# A minibinder against a Parcubacteria ADP-ribose pyrophosphatase

Target, ADP-ribose pyrophosphatase from the Parcubacteria group (possibly one domain): MGKERFKLIVAVYCMLIKNGKILMLRRFNTGYEDGNYSFPAGHVEEGESFKETAVREAKEEIGIDVKLEDISLAHVMHRVPLGRISVFMKAEKWEGVIRNIEPEKCDDLSWFNLDVLPKNTIPYIKKTIEDYKQKNVYSEDKQI

Starting binder, 64 residues: NLENIEIEIKRKGGYYFIKITTEDRIALLALPDDDITEEELMEKIKEHLKRIGIKGEIRKIEYV

Predicted complex (target, then binder):
């Protein structure tokens, strides 16, 4: 009956920021960007808002409880050739002790200075951090 | 690069929570406290340092 519409893949990223530092994870044994730093992240599930996805992923990957009211939008990137929208949600307050819950997919969970990131930060993640610092809410990435 | 490494260890809720502070990061590690000895704990911490590429000398270990 109806035509199937073109769809974009939406992933939500958790940007935890405290005392001038940002929490990053190094991908391990995932088949994508392994050995490089990103954030805790996951796909939006049916019926979830972006804030709810961020809260769920933070709990699942690093074991913290973040209130919806403490989640705010940091950045949105349209990754044009990949058909993806990356939504970066920020939290500066949470309950619980941060730990690596998925060690089979992450082999370093560390705080880094916002101004001195690891050299092996994924390029679009690095760009997002720079745009966040410049208070740019939206960007497009046209790299394949 | 050889770094000065400071380690903070907190035992809580059946886990050791370890903060490893270097010049460029604060690495976070959680290990079950399955009645391992202090020597075994240090071996696991050193294995983790090697895994994540931190090289240097442990200058300080603090239990909190």
């Amino acid at each position: 009956m109806g035509k199937e519409r073109f769809k974009l893949i939406v992933a939500v990223y958790c940007m935890l920021i405290k005392n001038g530092k940002i929490l990053m994870l190094r991908r391990f044994n995932t088949g994508y960007e392994d050995g490089n730093y990103s954030f805790p992240a996951g796909h939006v599930e049916e019926g979830e808002s972006f804030k709810e996805t961020a809260v769920r992923e933070a709990k699942e990957e690093i074991g913290i409880d973040v209130k919806l009211e403490d989640i705010s939008l940091a950045h949105v990137m349209h990754r044009v050739p990949l058909g993806r929208i990356s939504v970066f949600m920020k939290a500066e307050k949470w309950e619980g002790v941060i730990r690596n819950i998925e060690p089979e997919k992450c082999d370093d969970l560390s705080w880094f200075n916002l101004d001195v990131l690891p050299k092996n930060t994924i390029p679009y993640i690095k760009k997002t951090i720079e745009d966040y610092k410049q208070k740019n809410v939206y960007s497009e990435d046209k790299q394949i | 690069n050889l770094e000065n490494i400071e380690i903070e260890i907190k035992r809580k809720g059946g886990y050791y929570f370890i903060k490893i502070t270097t010049e460029d990061r604060i690495a976070l590690l959680a290990l079950p406290d399955d009645d391992i000895t202090e020597e075994e704990l240090m071996e696991k911490i050193k294995e983790h340092l090697k895994r994540i590429g931190i090289k240097g000398e442990i200058r300080k270990i603090e239990y909190v």

The site on the target comprises strand residues Lys21, Leu23, Arg26, Tyr37 and Asp107 through Phe112, plus loop residues Phe28 and Val97 through Arg99. The binder lays its third strand along the target's, with its second strand and helix reaching to either side.

All structures and binding effects here are computed predictions, not experimental measurements. Each variant is built on, and compared with, the baseline: the best design so far.

## The paired strands

Q: What is D24E/L28F predicted to do to the interaction?

A: It loosens it greatly in the model, leaving no reliable pose. Binder Asp24, in a loop, only grazes target Trp111 and Phe112. Leu28, on strand 3, rests against target Ile98 and Trp111 while its backbone hydrogen-bonds to that of Leu109. A phenyl ring may be too bulky there, though the two mutations cannot be separated.

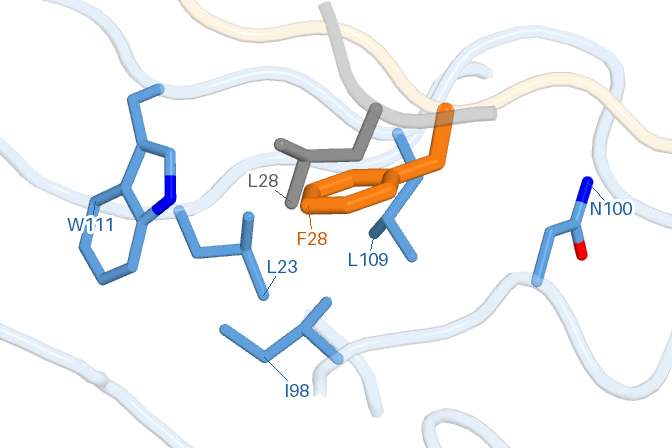
L28F near target Ile98, Leu109 and Trp111, with the old side chain gray, the new one orange and target residues blue. Only one of the repeated predictions is pictured each time, with dashes for its possible hydrogen bonds; only those that persist from model to model count as bonds in the text.

Q: How does F17W/I26M/L28S/R51W compare with the baseline?

A: It probably underperforms by far, with no dependable complex predicted. Binder Ile26, on strand 3, touches target Lys21 and Trp111 and pairs with the Trp111 backbone. Methionine is less rigid, and serine at 28 gives up nonpolar surface. Tryptophans also replace binder Phe17, beside target Val97 and Arg99, and Arg51, which hydrogen-bonds to the target's Arg26 backbone.

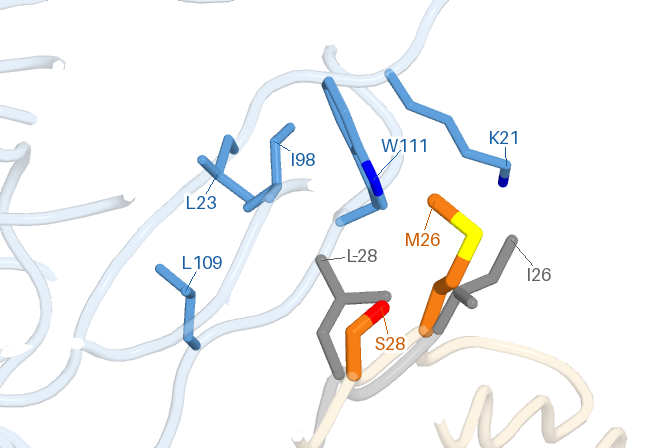
L28S and I26M, overlaid on the earlier pose, near target Lys21, Ile98 and Trp111.

## Strand 2 and the target's Arg99 loop

Q: What would you expect F17D/D35G to do to binding strength?

A: It is predicted to strengthen binding, and this variant becomes the baseline. On binder strand 2, Phe17 lies against target Val97 and Arg99. Asp17 keeps the Val97 contact and forms a salt bridge with Arg99. That charge pairing is a plausible cause, but the loop mutation D35G, which makes no steady target contact, could also contribute.

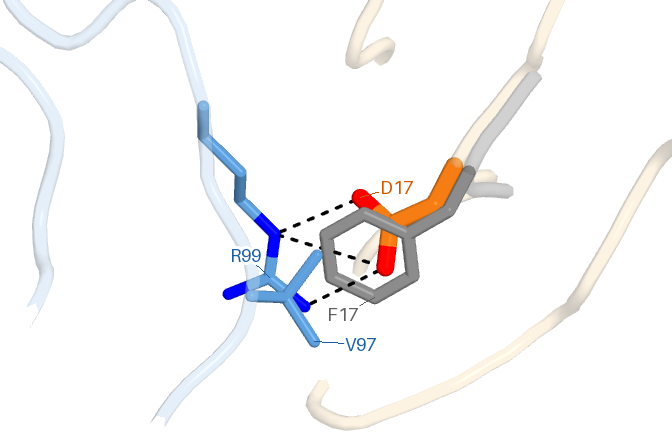
F17D beside target Val97 and Arg99.

## Strand 3 and its flanks

Q: Does R25H/I26Q/A27E/I52L leave predicted affinity intact?

A: No, predicted affinity drops sharply and the placement becomes uncertain. Binder Arg25, on strand 3, forms a salt bridge with target Asp108, hydrogen-bonds to Tyr37 and leans on Ser110 and Phe112. Histidine is shorter and mostly neutral. Binder Glu27 would also bring negative charge near target Asp108, which the helix residue Ile52 touches, while Gln26 makes a nonpolar position polar.

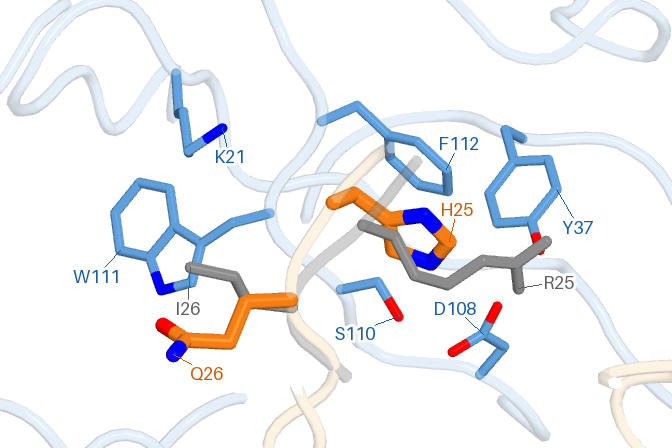
R25H and I26Q, overlaid on the earlier pose, near target Tyr37, Asp108 and Trp111.

Q: Does R25L/A30Y weaken the modelled interaction?

A: Yes, severely; the model cannot settle on a pose. Leucine cannot reproduce binder Arg25's salt bridge to target Asp108. At binder position 30, on strand 3, a large tyrosine replaces an alanine lying against target Arg99. Lost charge, crowding or both may be responsible.

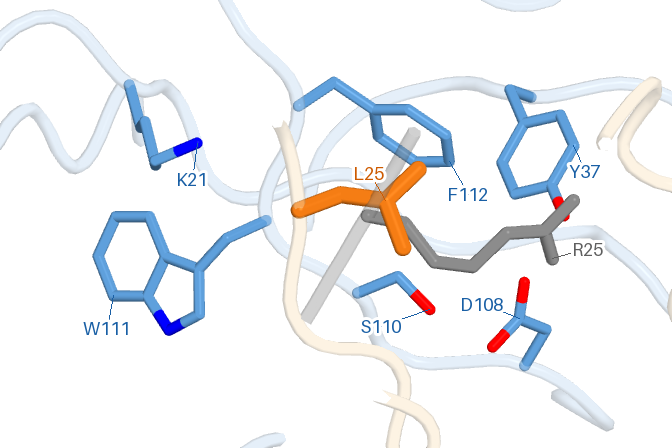
R25L near target Tyr37, Asp108, Ser110 and Phe112.

Q: With R25I/I26Q/R51H/I52Q, should we expect the binder to improve?

A: No, expect a steep decline, without a trustworthy pose. The binder loses both Arg25 and Arg51, its polar links to target Asp108 and Arg26. Glutamines replace the isoleucines that touch target Trp111 and Asp108, so lost nonpolar packing may add to the cost.

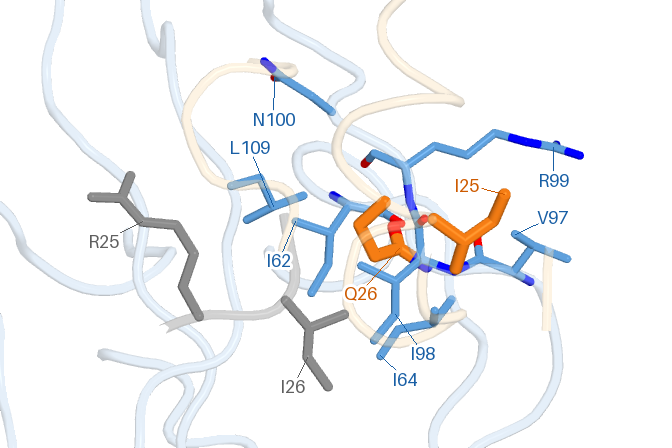
R25I and I26Q, overlaid on the earlier pose, with target Val97, Ile98, Arg99 and Leu109.

Q: What is K12L/Y15V/R25Q/L28W predicted to do to the interaction?

A: It loosens it drastically in the model, and no clear pose emerges. Binder Lys12, on strand 1, hydrogen-bonds to the backbone of target Arg99, and Tyr15, on strand 2, lies against the same residue. Leucine cannot donate a side-chain hydrogen bond, and valine has less reach. Meanwhile, binder Gln25 lacks a charge and Trp28 may overfill the space beside target Ile98.

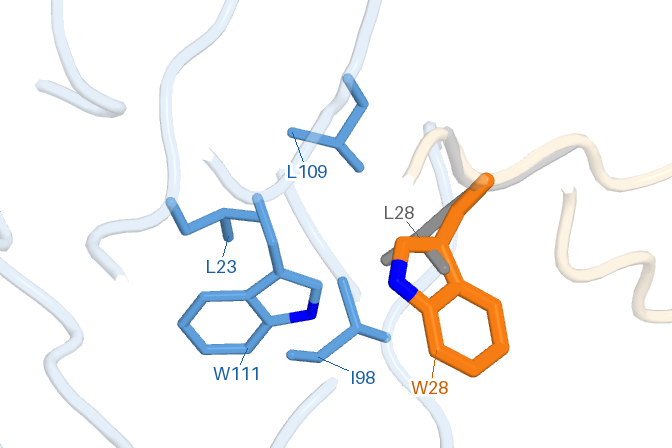
L28W, overlaid on the earlier pose, near target Leu23, Ile98 and Trp111.

Q: How does D24F/I26A/L28P/A30M compare with the baseline?

A: It probably falls far short, as the predicted complex is unreliable. Proline at binder position 28 has no backbone NH and suits a strand poorly, threatening the pairing with target Leu109. Binder Ala26 offers target Trp111 little surface, and positions 24 and 30 both gain bulk.

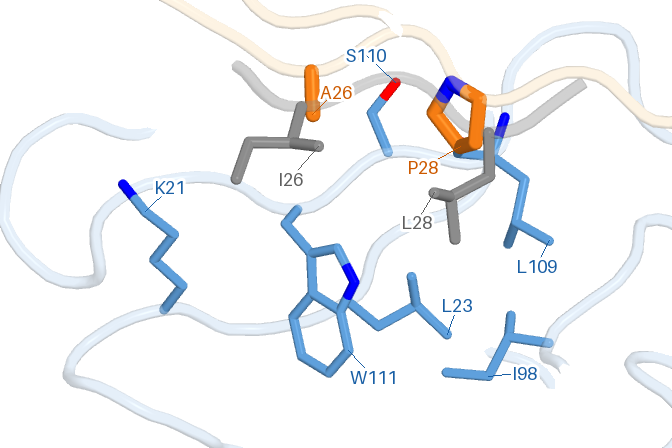
L28P and I26A, overlaid on the earlier pose, near target Ile98, Leu109 and Trp111.

Q: What would you expect I26Y/A27M to do to binding strength?

A: Probably weaken it greatly, since no convincing pose is predicted. Binder Ala27 only brushes target Asp108, Leu109 and Ser110, but it sits between the two residues that pair with the target's backbone. Enlarging both it and Ile26 may keep the strands from closing together.

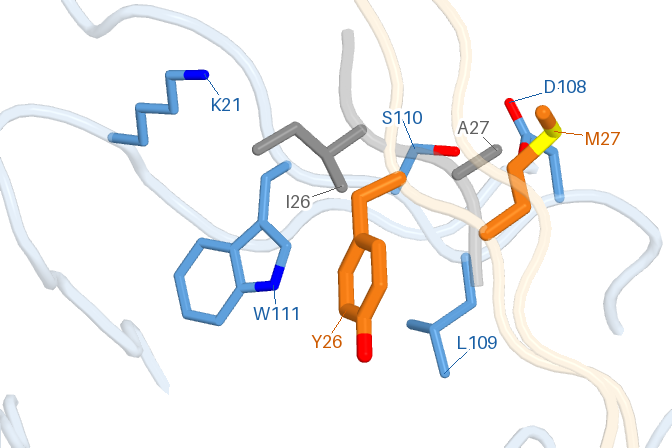
I26Y and A27M near target Lys21, Ser110 and Trp111.

Q: Does D24N/I26S/L28Q/R51I leave predicted affinity intact?

A: No, predicted affinity plunges and the pose is in doubt. Both nonpolar binder residues that meet target Trp111 turn polar, which probably undermines that patch. Isoleucine at binder position 51 also cannot hydrogen-bond to target Arg26 through its side chain. The part played by D24N is unclear.

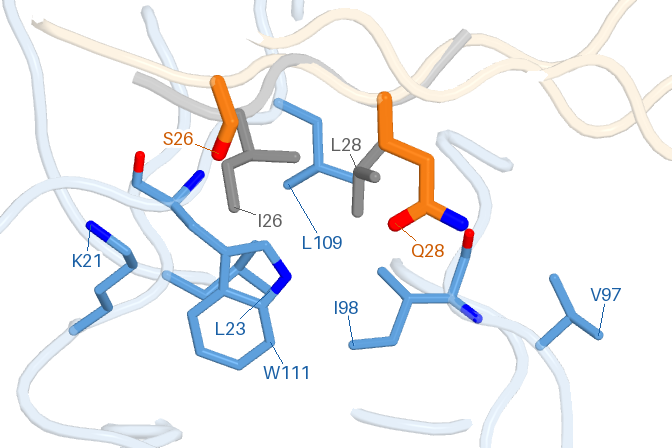
L28Q and I26S, overlaid on the earlier pose, near target Lys21, Ile98 and Trp111.

## Around target Val97 and Arg99

Q: Does Y15L/D17E/D24N/D33T weaken the modelled interaction?

A: Yes, it is predicted to weaken, though the binder stays docked. Binder Leu15 still touches target Arg99. Glu17 keeps the Val97 contact but loses the Arg99 salt bridge, suggesting that the longer acid is less well placed here. Binder Asn24 remains marginal and loop position 33 makes no steady contact. The lost bridge is a likely, but not isolated, cause.

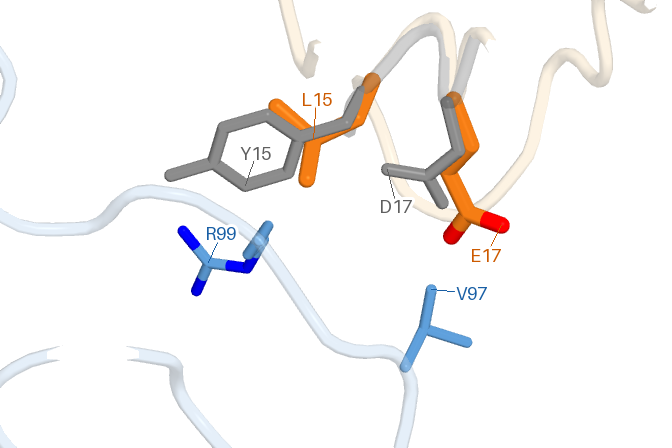
D17E and Y15L beside target Val97 and Arg99.

## Along the target's Asp108–Phe112 strand

Q: With I26R/A27Q, should we expect the binder to improve?

A: No, expect a large decline and an ill-defined complex. Binder Arg26 would place positive charge near target Lys21, where isoleucine supplies a compact nonpolar contact. Binder Gln27 adds length close to the paired backbones. Either could disturb the pairing.

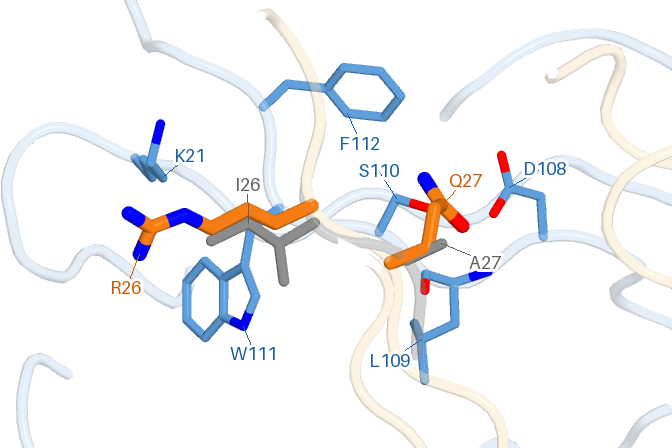
I26R and A27Q, overlaid on the earlier pose, near target Lys21, Ser110 and Trp111.

Q: What is I26W/I52E predicted to do to the interaction?

A: The modelled interaction loosens markedly, with no credible pose. Tryptophan at binder position 26 stays nonpolar but may not fit against target Lys21 and Trp111. On the binder helix, Glu52 puts an acid where isoleucine touches target Asp108, inviting repulsion.

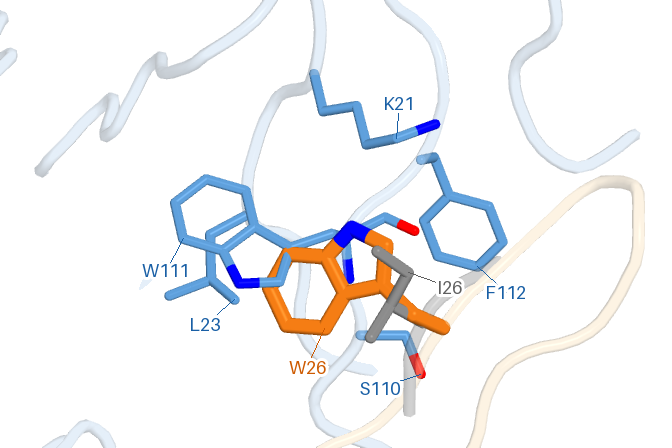
I26W, overlaid on the earlier pose, near target Lys21, Leu23 and Trp111.

Q: How does Y15H/R25M/A27G/R51E compare with the baseline?

A: It probably does much worse, and its predicted placement is unreliable. Binder Met25 keeps some of arginine's length but none of its charge, and Glu51 reverses a charge near the target's Asp107 and Asp108. Glycine at 27 may make the binder strand too flexible, while His15 offers target Arg99 a smaller ring.

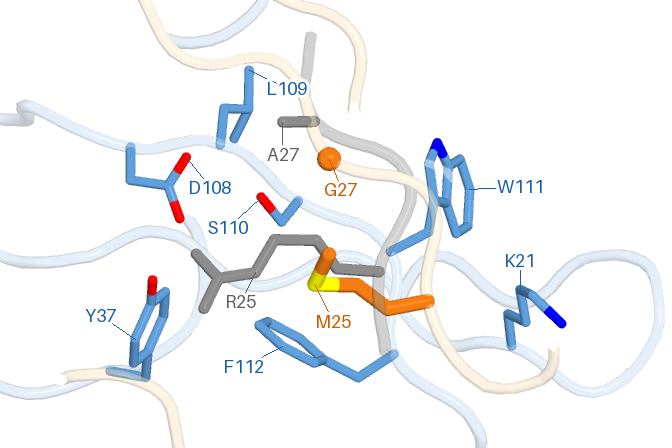
R25M and A27G near target Tyr37, Asp108 and Ser110.

Q: What would you expect D24R/R25S/A27L/L28V to do to binding strength?

A: It is predicted to weaken binding greatly, leaving the pose unresolved. Binder Ser25 cannot form the salt bridge with target Asp108, and an arginine at neighboring position 24 does not appear to compensate. Binder Val28 has less reach toward target Ile98 and Trp111, while Leu27 adds bulk.

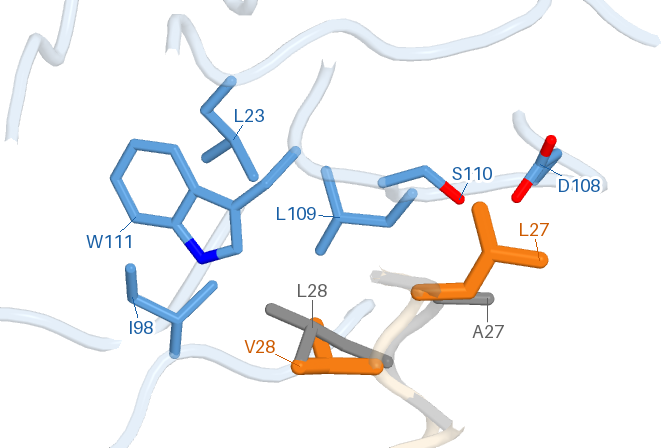
L28V and A27L, overlaid on the earlier pose, near target Ile98, Leu109 and Trp111.

Q: Does A27L/L28I leave predicted affinity intact?

A: No, predicted affinity drops, although the complex holds together. Binder Ile28 keeps leucine's contacts with target Ile98, Trp111 and Leu109, and Leu27 touches the target as lightly as alanine does. Farther off, binder Asp17 loses target Val97, and Arg51 loses its hydrogen bond to target Arg26. The local contacts do not explain the decline; a small shift of the whole binder might.

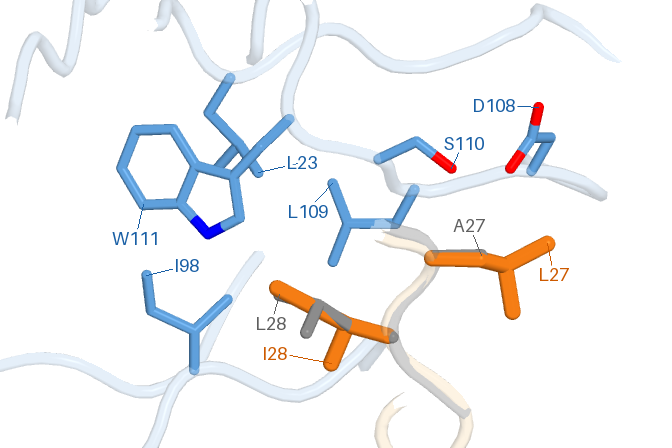
L28I and A27L near target Ile98, Leu109 and Trp111.

Q: Does R25W/A27I/L28F/R51I weaken the modelled interaction?

A: Yes, heavily, and no firm pose is predicted. Both binder arginines, 25 and 51, give way to nonpolar residues beside an acidic stretch of the target. Phenylalanine returns at binder position 28, again in a variant that fares poorly, and Ile27 adds further bulk to the strand.

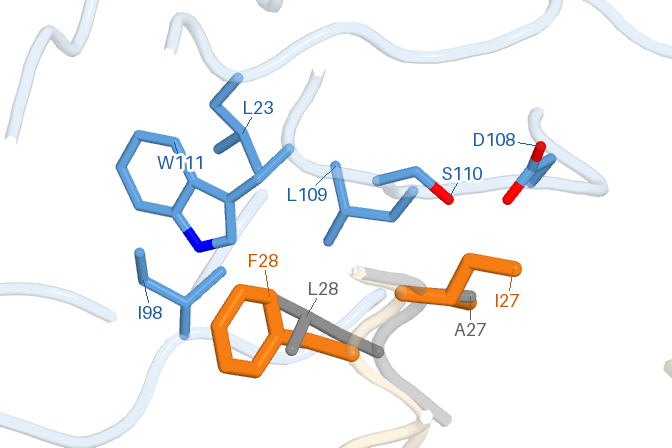
L28F and A27I, overlaid on the earlier pose, near target Ile98, Asp108 and Trp111.

## Strands 1 and 3 and the binder's loops

Q: With K12Q/D24N/A30S/D34K, should we expect the binder to improve?

A: Yes, improvement is expected, and this variant becomes the baseline. Binder Gln12 keeps the hydrogen bond to the target's Arg99 backbone, and Ser30 still rests against Arg99. Binder Asn24 stays marginal, and Lys34, in a loop, makes no steady contact. Elsewhere, binder Arg51 gains contact and a salt bridge with target Asp107, while Asp17 loses target Val97. The new bridge, or less positive charge near Arg99, may help, but no single mutation can be credited.

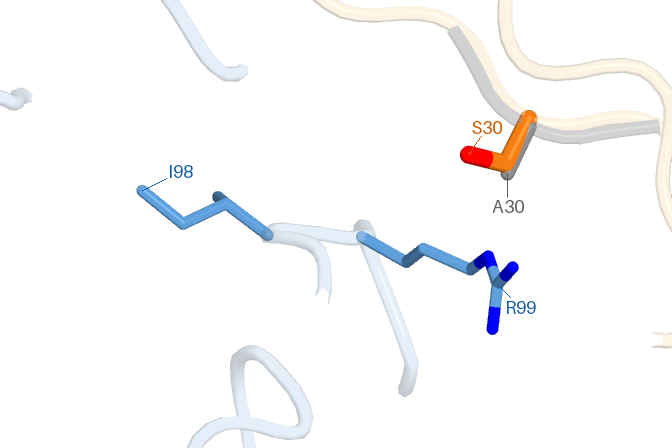
A30S beside target Ile98 and Arg99.

Q: What is Q12N/A27V/L28R/R51I predicted to do to the interaction?

A: It loosens it greatly in the model, with no dependable pose. Binder Arg28 would push a charge against target Ile98 and Trp111. Binder Ile51 cannot supply the Asp107 salt bridge or the side-chain hydrogen bond to target Arg26. The shorter Asn12 may also miss target Arg99, and Val27 enlarges the strand's central residue.

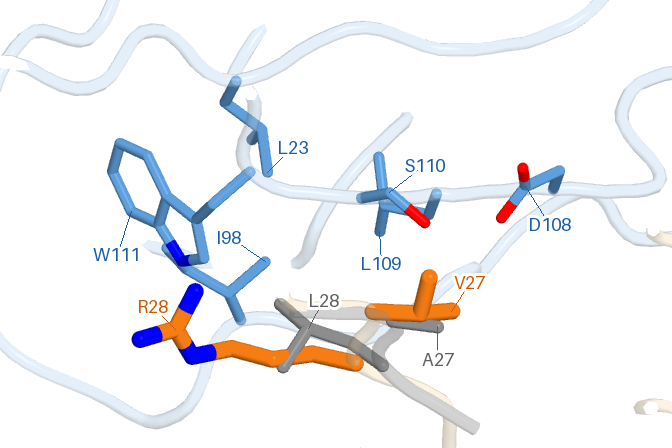
L28R and A27V, overlaid on the earlier pose, near target Ile98, Leu109 and Trp111.

## The whole interface

The best design carries K12Q/F17D/D24N/A30S/D34K/D35G. It is predicted to bind better than the starting design, with a confidently modelled interface.

Its sequence: NLENIEIEIKRQGGYYDIKITTENRIALLSLPDKGITEEELMEKIKEHLKRIGIKGEIRKIEYV

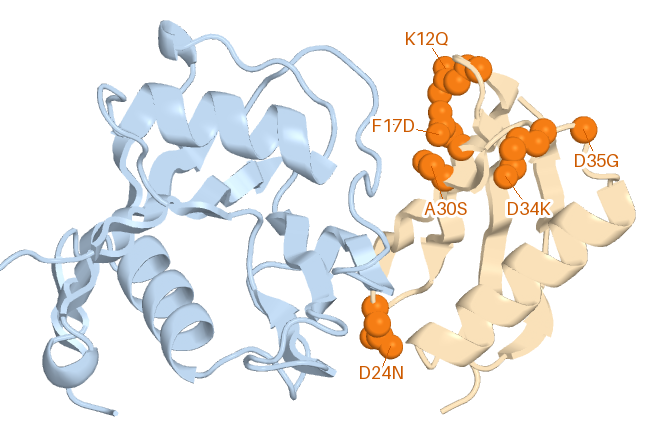
The final complex, with the target pale blue, the binder pale orange and side chains that differ from the start as orange spheres.

Because mutations always come in groups, preferences at single positions are inferences. The predictions favor an intact binder strand 3, paired with the backbone of target Leu109 and Trp111. Binder Ile26 and Leu28 supply medium-sized aliphatic side chains against target Trp111, Lys21 and Ile98, with a small Ala27 between them. Every variant that alters any of these three fares worse.

On one flank, the predictions favor positive charge: binder Arg25 pairs with target Asp108, and Arg51 pairs with target Asp107 while also reaching Arg26 and Phe28. Binder Ile52 adds a nonpolar contact with Asp108. On the other flank, target Arg99 is best served by a short acid at binder position 17, a hydrogen-bond donor such as glutamine at 12, tyrosine at 15 and a small residue at 30.

The models disfavor aromatic, polar or charged residues at binder positions 26 and 28, proline or glycine in that strand, bulk at 27 or 30, acids facing target Asp107 and Asp108, and the loss of either Arg25 or Arg51.